User: My target is a DUF1748-domain-containing protein from Mucorineae: MSKILHYTFDAILITTVLAGIKRSTGIQPATSKIESTTIRGYVDKYLGFGEWVFDMSVVYFSHSSYFTKNQNQRD

My starting minibinder is: PPFSVTKVVVATLEILLKIAKKNPKKKKDIIDTLRVVLALLKIKKKLVEAELEELEEEGENEEEQEELEQEIEELEEAIKKIEEMIEELEKEPQ

Here is the predicted structure of the unmutated complex.
Amino acid sequence: MSKILHYTFDAILITTVLAGIKRSTGIQPATSKIESTTIRGYVDKYLGFGEWVFDMSVVYFSHSSYFTKNQNQRD
Amino acid sequence: PPFSVTKVVVATLEILLKIAKKNPKKKKDIIDTLRVVLALLKIKKKLVEAELEELEEEGENEEEQEELEQEIEELEEAIKKIEEMIEELEKEPQ
Repeated sequence: MSKILHYTFDAILITTVLAGIKRSTGIQPATSKIESTTIRGYVDKYLGFGEWVFDMSVVYFSHSSYFTKNQNQRD
Repeated sequence: PPFSVTKVVVATLEILLKIAKKNPKKKKDIIDTLRVVLALLKIKKKLVEAELEELEEEGENEEEQEELEQEIEELEEAIKKIEEMIEELEKEPQ
């Protein structure tokens, strides 16, 4: 059980890092070279999940920064 | 296992740090990447700490307990390194 949780979290970490590389450099895996439509579909979904995690995390950090700025302005 | 995903991730972020120093236009996206990865590693540390606590309650499998303790130390080191990377980018002039 614990090793499965570790591998699952590592997979999430890897796909999120790949999303960050894509956002910062534009470099991304060439999934169009995967001939199997089924395997390509799963790989695209996996990478898309990482982009979603990344984007939601950035939105979350932006929200927290916004609230902090408003409070500091009154001081 | 002797191989660590955490160490590979940190090495990758060090490369992004170098890119940010040379390319100020990419600095914000790279800081965002560092902050996201930092948050994920902090969550992973909490998950591993919870697993260690469960094993300690069982009182068995001391080899696995030692592995989790080493992983927590590795995560703490990585978190500190990433925090330093973020501070470095926020201090540097463009």

Where do they meet?

Expert: The site is largely helical, with a hydrophobic stretch including target Phe9, Leu13, Val17, Phe54 and Phe61. Target Ser2, His6 and Asp10 form one polar end, Arg23 and Ser24 the other. The binder's second helix covers most of it, helped by the first and third. All structures and outcomes here are predicted, not measured.

User: Would you expect Val9Ile + Leu40Ile + Glu51Leu + Glu71Asp to loosen the binder's hold?

Expert: No, the predicted hold is about the same. Both isoleucines keep their predecessors' hydrophobic partners. Leu51 loses a hydrogen bond to target His6, while Asp71 retains one. The starting design remains the current lead.

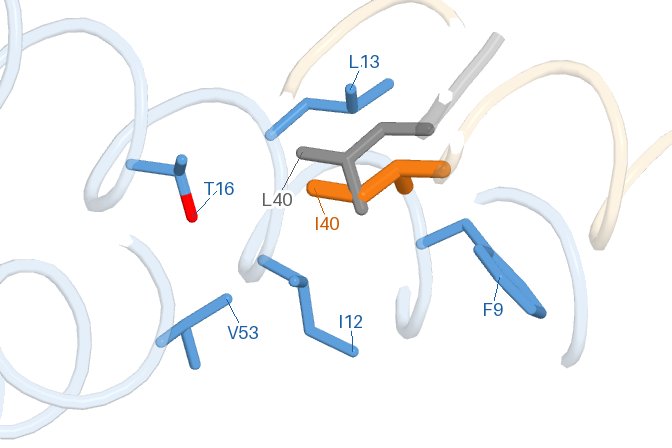
Leu40Ile is shown by target Phe9, Leu13 and Thr16, with the old side chain gray, the new orange and target residues blue. Only one of the repeated predictions is pictured each time, with dashes for its possible hydrogen bonds; the discussion ignores those that don't recur across predictions.

User: What happens with Asp29Glu + Val36Ser + Leu40Ile + Leu68Lys?

Expert: Predicted binding weakens. Val36, midway along the second helix, rests against target Phe54 and Ser57. Small, polar serine hardly reaches them, which may explain the decline.

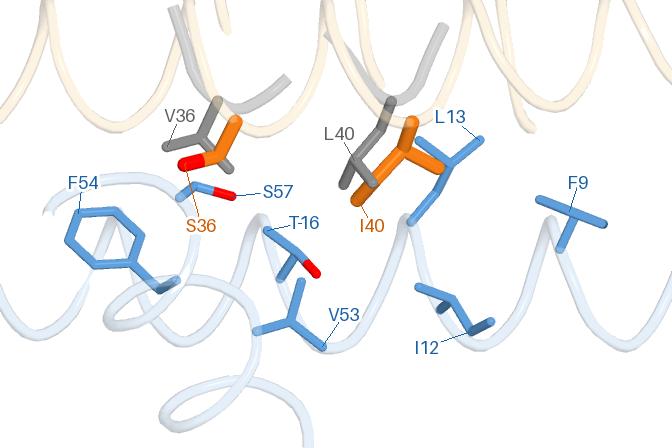
Leu40Ile and Val36Ser appear with target Leu13, Phe54 and Ser57.

User: Would I regret ordering Val9Tyr + Asp32Ala + Leu40Phe + Lys44Phe?

Expert: Probably; modelled binding is far worse. The salt bridge from Lys44 to target Asp10 goes, the binder shifts, and its Ile43 and Leu47 leave target Phe9. The added rings may be too bulky together.

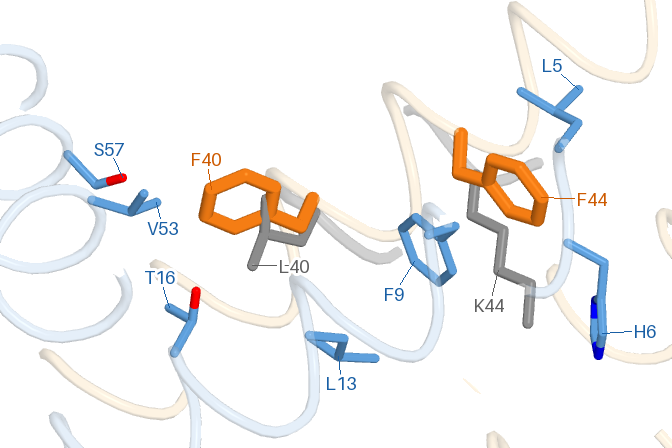
Leu40Phe and Lys44Phe appear with target His6, Phe9 and Val53.

User: Is Arg35Gln + Ile43Val + Leu47Val + Leu68Ala likely to gain or lose affinity?

Expert: Neither, by prediction. Gln35 draws back from target Phe61 and Val47 from target Phe9, but binder Ala39 and Val43 meet those rings, perhaps compensating. The edits are not kept.

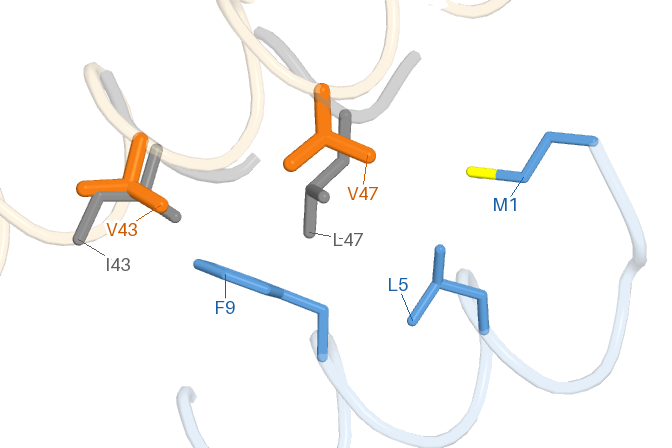
Leu47Val and Ile43Val are drawn beside target Leu5 and Phe9.

User: Suppose Lys27Arg + Arg35Met + Lys44Tyr + Glu51Arg were present. Would this be a poorer binder?

Expert: No, it is predicted to be better, and becomes the current lead. On the second helix, Tyr44 trades the salt bridge for packing against target Leu5, His6 and Phe9, a patch that plausibly suits an aromatic ring. Met35 keeps target Phe61, Arg51 loses the hydrogen bond to target His6, and Arg27 has no stable partner. No edit can take sole credit.

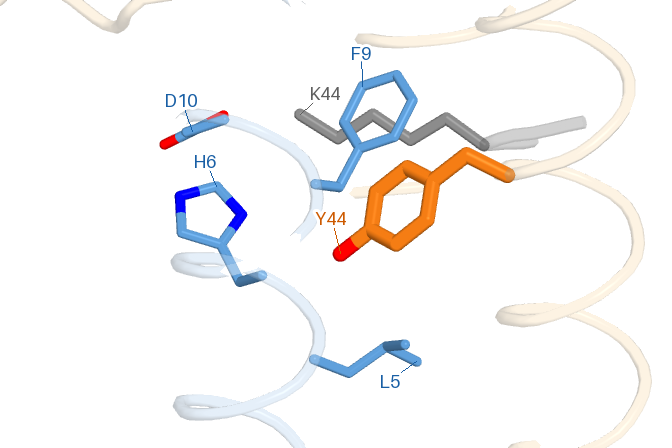
Lys44Tyr is shown with target Leu5, His6, Phe9 and Asp10.

User: Should I expect Val9Ile + Leu40Phe + Tyr44Glu + Glu64Gln to boost the current lead's binding?

Expert: No, expect a decline. Glu44 puts negative charge near target Asp10, probably repelling it, and Gln64 on the third helix loses a hydrogen bond to target Ser2.

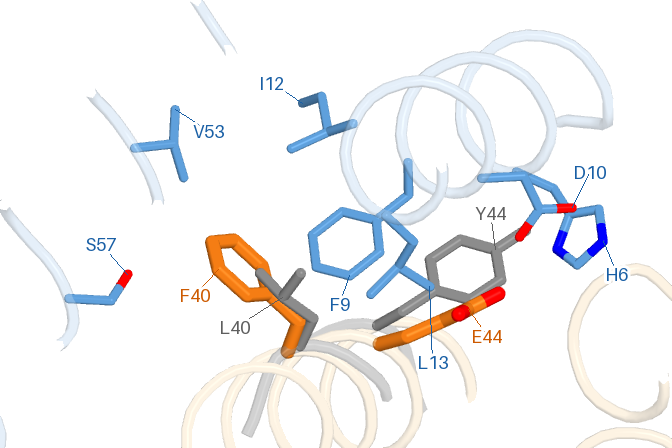
Leu40Phe and Tyr44Glu appear with target Phe9, Asp10 and Val53.

User: Would Leu16Ala + Met35Phe + Leu40Trp + Glu71Ser loosen the hold?

Expert: Yes, the modelled hold loosens. Trp40 gains a hydrogen bond to target Ser57, but Ser71 loses one to target His6, and Phe35 leaves target Phe61 for Phe67. The larger side chains may fit less well.

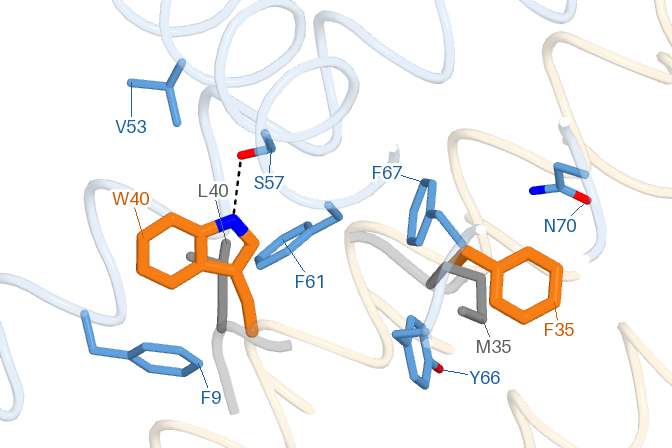
Leu40Trp and Met35Phe are drawn with target Ser57, Phe61 and Phe67.

User: What if we go with Val5Ile + Tyr44Asp + Leu68Gln + Glu71Gln?

Expert: Computed binding gets weaker. Short Asp44 gives up target Leu5 and His6 and sits near target Asp10, so lost packing and like charges may both contribute. Gln71 also stops hydrogen bonding to target His6.

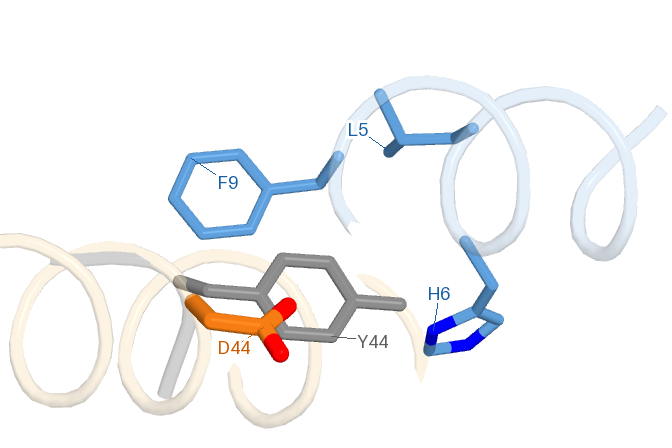
Tyr44Asp is shown beside target Leu5, His6 and Phe9.

User: Is Ile30Val + Met35Asn + Val36Ala + Tyr44Phe a variant I'd regret?

Expert: Probably; predicted binding worsens. Phe44 retains target Phe9 but leaves Leu5 and His6, hinting that tyrosine's hydroxyl matters. However, the smaller Val30 and Ala36 also withdraw from target Ser24 and Ser57, respectively.

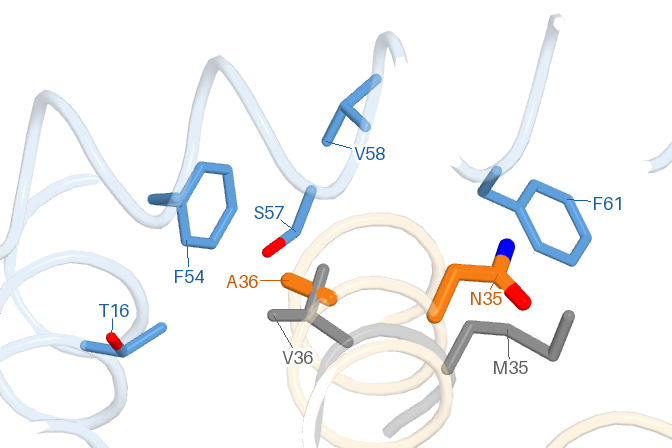
Val36Ala and Met35Asn appear with target Phe54, Ser57 and Phe61.

User: Assess Thr33Ile + Met35Ala + Tyr44Ile + Glu64Ser for affinity.

Expert: A large loss is predicted. No reliable bound arrangement emerges, so new contacts cannot explain it. In the current lead, Thr33 lies against target Gly20 and Phe54, where room may be limited.

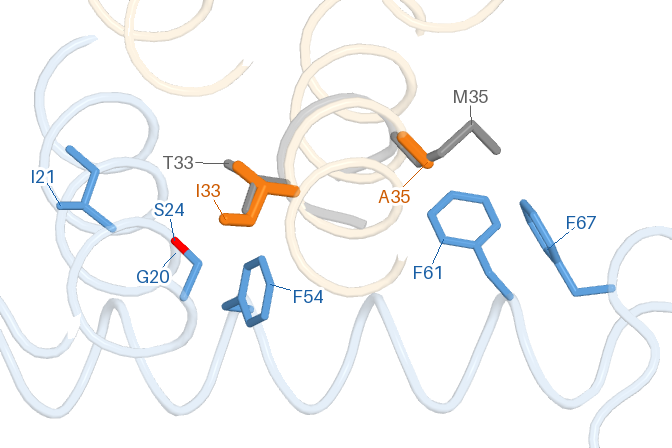
Thr33Ile and Met35Ala are drawn with target Gly20, Phe54 and Phe61.

User: With Thr6Glu + Asp29Pro + Glu64Gly + Leu68Glu, would the binder be poorer?

Expert: No, it is predicted to be about as good. Glu68 takes over Glu64's hydrogen bond to target Ser2. Pro29 loses target Arg23 and Glu6 approaches the like charge of target Asp10, perhaps offset by binder Thr33 bonding to target Ser24. The current lead stays.

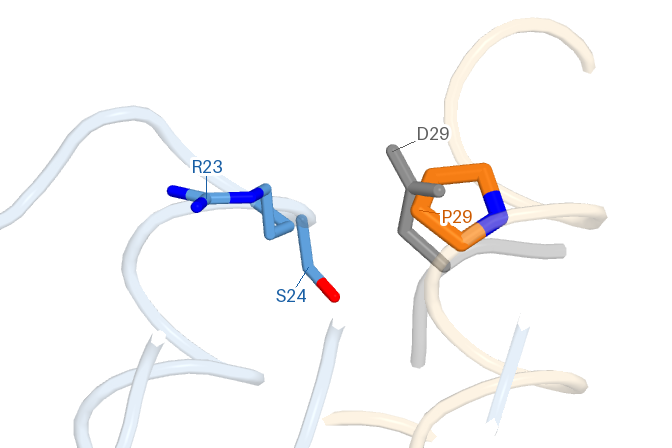
Asp29Pro is shown beside target Arg23 and Ser24.

User: Should Thr12Asp + Asp29Asn + Leu34His + Val37Met boost binding?

Expert: Yes, a boost is predicted, making this the current lead. Early in the second helix, Asn29 hydrogen bonds to the backbone of target Arg23 and, through its own backbone, to target Ser24. Long, flexible Met37 settles onto target Leu13, Thr16 and Val17, a surface valine only grazes. Both plausibly help. Asp12 meets target Ile21, while His34 makes no lasting contact.

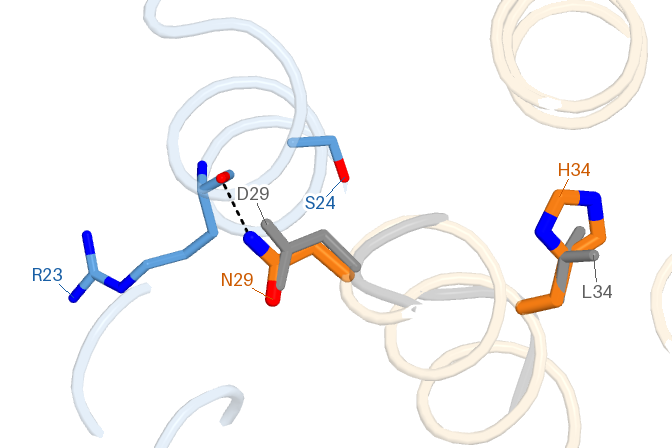
Asp29Asn and Leu34His appear with target Arg23 and Ser24.

User: Would you expect Ile30Leu + Met35Thr + Tyr44Leu + Leu68Val to loosen its grip?

Expert: Yes, the predicted grip is far looser. In the current lead, Tyr44 hydrogen bonds to target His6. Leucine cannot, and also misses target Leu5, which may explain part of the drop.

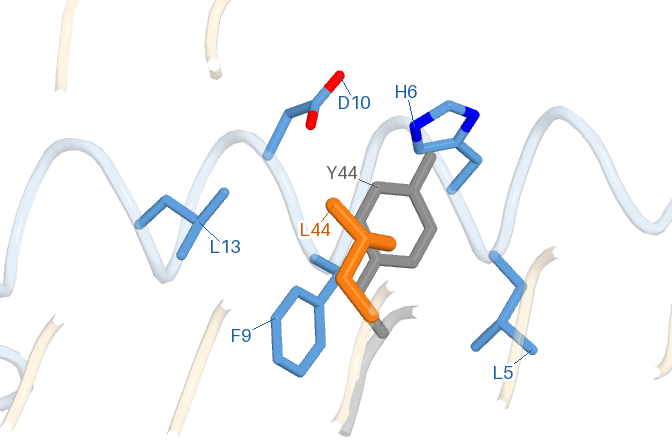
Tyr44Leu is drawn with target Leu5, His6 and Phe9.

User: What happens to binding with Lys26Leu + Asp32Val + Val48Ala + Glu64Met?

Expert: It weakens in the prediction. Val32 switches from target Val58 to Phe54, Met64 cannot keep the hydrogen bond to target Ser2, and binder Asn29 releases target Arg23. Losing polar anchors at both ends may be responsible.

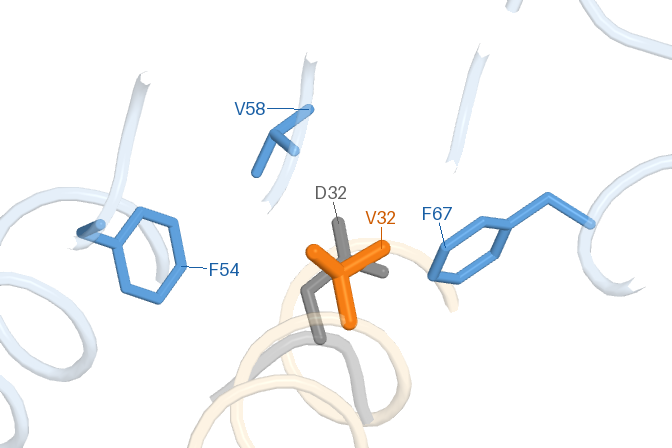
Asp32Val is shown with target Phe54 and Val58.

User: Would I regret ordering Thr6Ile + Ala39Met + Leu47Phe + Glu87Ala?

Expert: No, predicted binding improves, and this becomes the current lead. Met39 reaches target Ser57 and Phe61, apparently filling space alanine leaves open. Phe47 keeps target Leu5 and Phe9 while offering them a broader, aromatic face. Ile6 only brushes the target, and Ala87 has no stable contact.

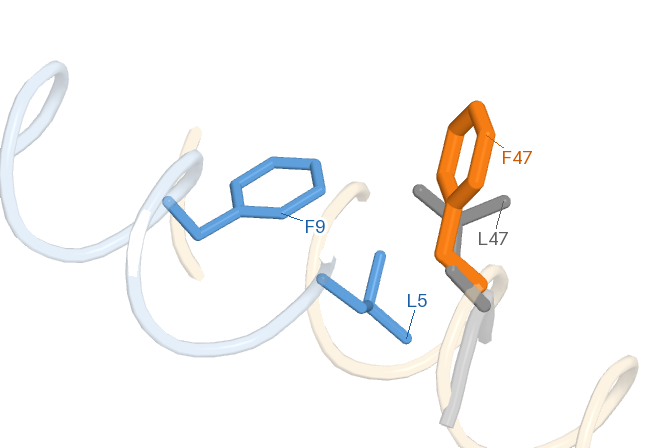
Leu47Phe appears beside target Leu5 and Phe9.

User: Assess whether Val5Pro + Ile30Val + Ile43Gly + Val48Thr gains or loses affinity.

Expert: A loss is expected. Pro5 on the first helix gives up target Leu13, and Gly43 has no side chain to offer target Phe9. Both residues can also destabilize helices.

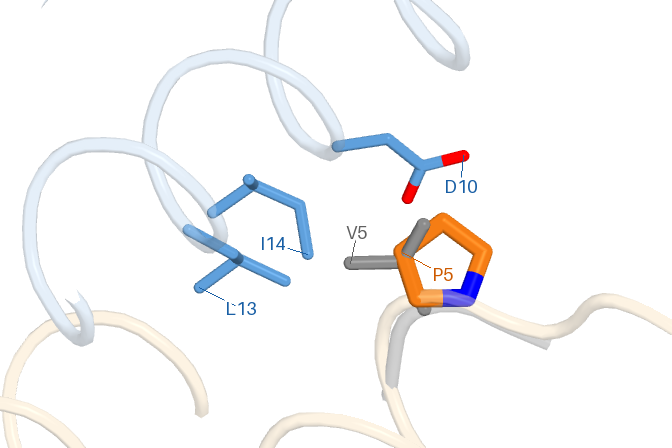
Val5Pro is drawn with target Asp10, Leu13 and Ile14.

User: Suppose we had Met37Arg + Leu40Ile + Tyr44Met + Arg51Lys. Would it be a poorer binder?

Expert: Yes, far poorer by prediction, with no dependable placement from which to read contacts. Possible causes are a charge facing target Leu13 and Val17, where Met37 sits, and removal of Tyr44's ring and hydroxyl.

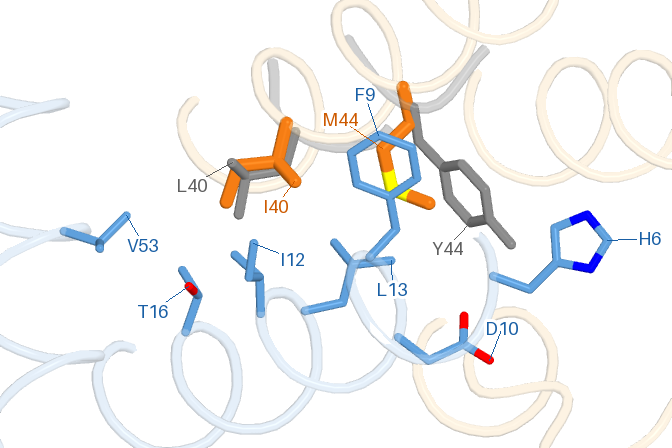
Leu40Ile and Tyr44Met appear with target His6, Phe9 and Leu13.

User: Should I expect a boost from Asn29Glu + Met37Leu + Tyr44Asp + Phe47Arg?

Expert: No, expect a decline. Glu29 loses the hydrogen bonds to target Arg23 and Ser24, and Asp44 the one to target His6. Packing thins too, as Leu37 misses target Leu13 and Arg47 merely skims target Phe9.

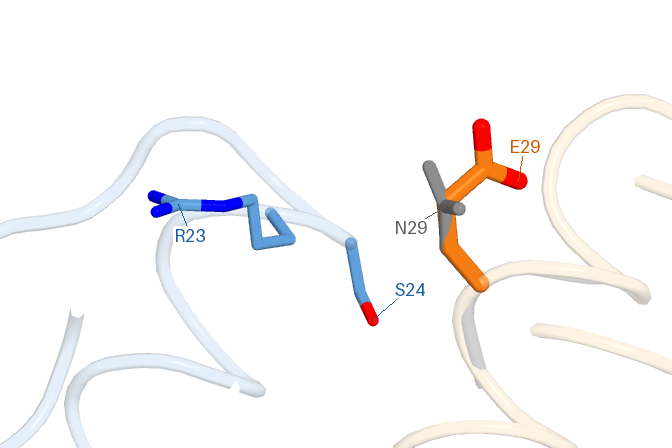
Asn29Glu is shown beside target Arg23 and Ser24.

User: Would Ile6Thr + Leu40Gln + Ile43Ala + Glu64Asp loosen the hold?

Expert: Yes, the computed hold loosens. Gln40 hydrogen bonds to target Thr16 but loses target Ile12, probably a poor trade in hydrophobic surroundings. The shorter Ala43 and Asp64 fall away from target Phe9 and Ser2, respectively.

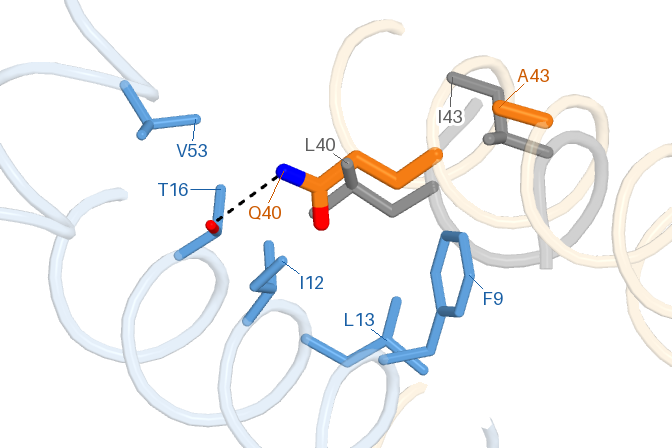
Leu40Gln and Ile43Ala are drawn with target Phe9, Ile12 and Thr16.

User: Which design is best overall?

Expert: The one combining Lys27Arg + Arg35Met + Lys44Tyr + Glu51Arg, Thr12Asp + Asp29Asn + Leu34His + Val37Met, and Thr6Ile + Ala39Met + Leu47Phe + Glu87Ala. It is predicted to bind far better than the start, with a confidently modelled interface.

Its sequence is: PPFSVIKVVVADLEILLKIAKKNPKKRKNIIDTHMVMLMLLKIYKKFVEARLEELEEEGENEEEQEELEQEIEELEEAIKKIEEMIAELEKEPQ

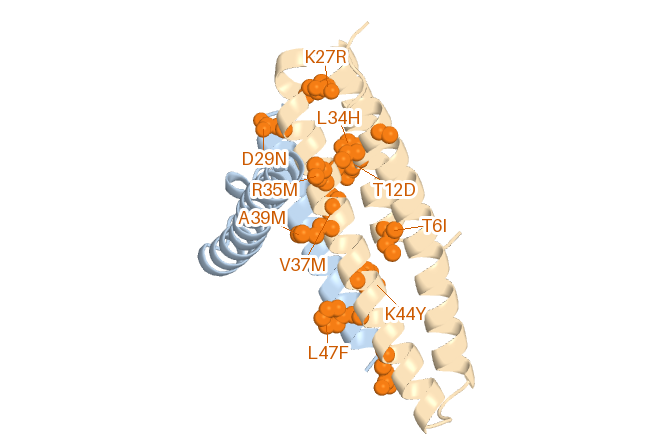
The final complex shows the target in pale blue and the binder in pale orange, with side chains changed from the start as orange spheres.

User: What does this target want from a binder?

Expert: The predictions favor a hydrophobic second helix with polar anchors at both ends of the site. Binder Tyr44 combines a ring against target Phe9 with a hydrogen bond to target His6, while binder Ile43 and Phe47 add packing nearby. Centrally, binder Met37 and Leu40 cover target Leu13 and Thr16, and binder Met35, Val36 and Met39 gather around target Phe61. The favored anchors are Asn29 for target Arg23 and Ser24, and third-helix glutamates for target Ser2 and His6.

The predictions disfavor replacing Tyr44, including with acids near target Asp10, as well as aromatic or polar residues at binder position 40, shrinking Val36, and glycine at position 43. Because every variant combines edits, these preferences for single positions remain inferences.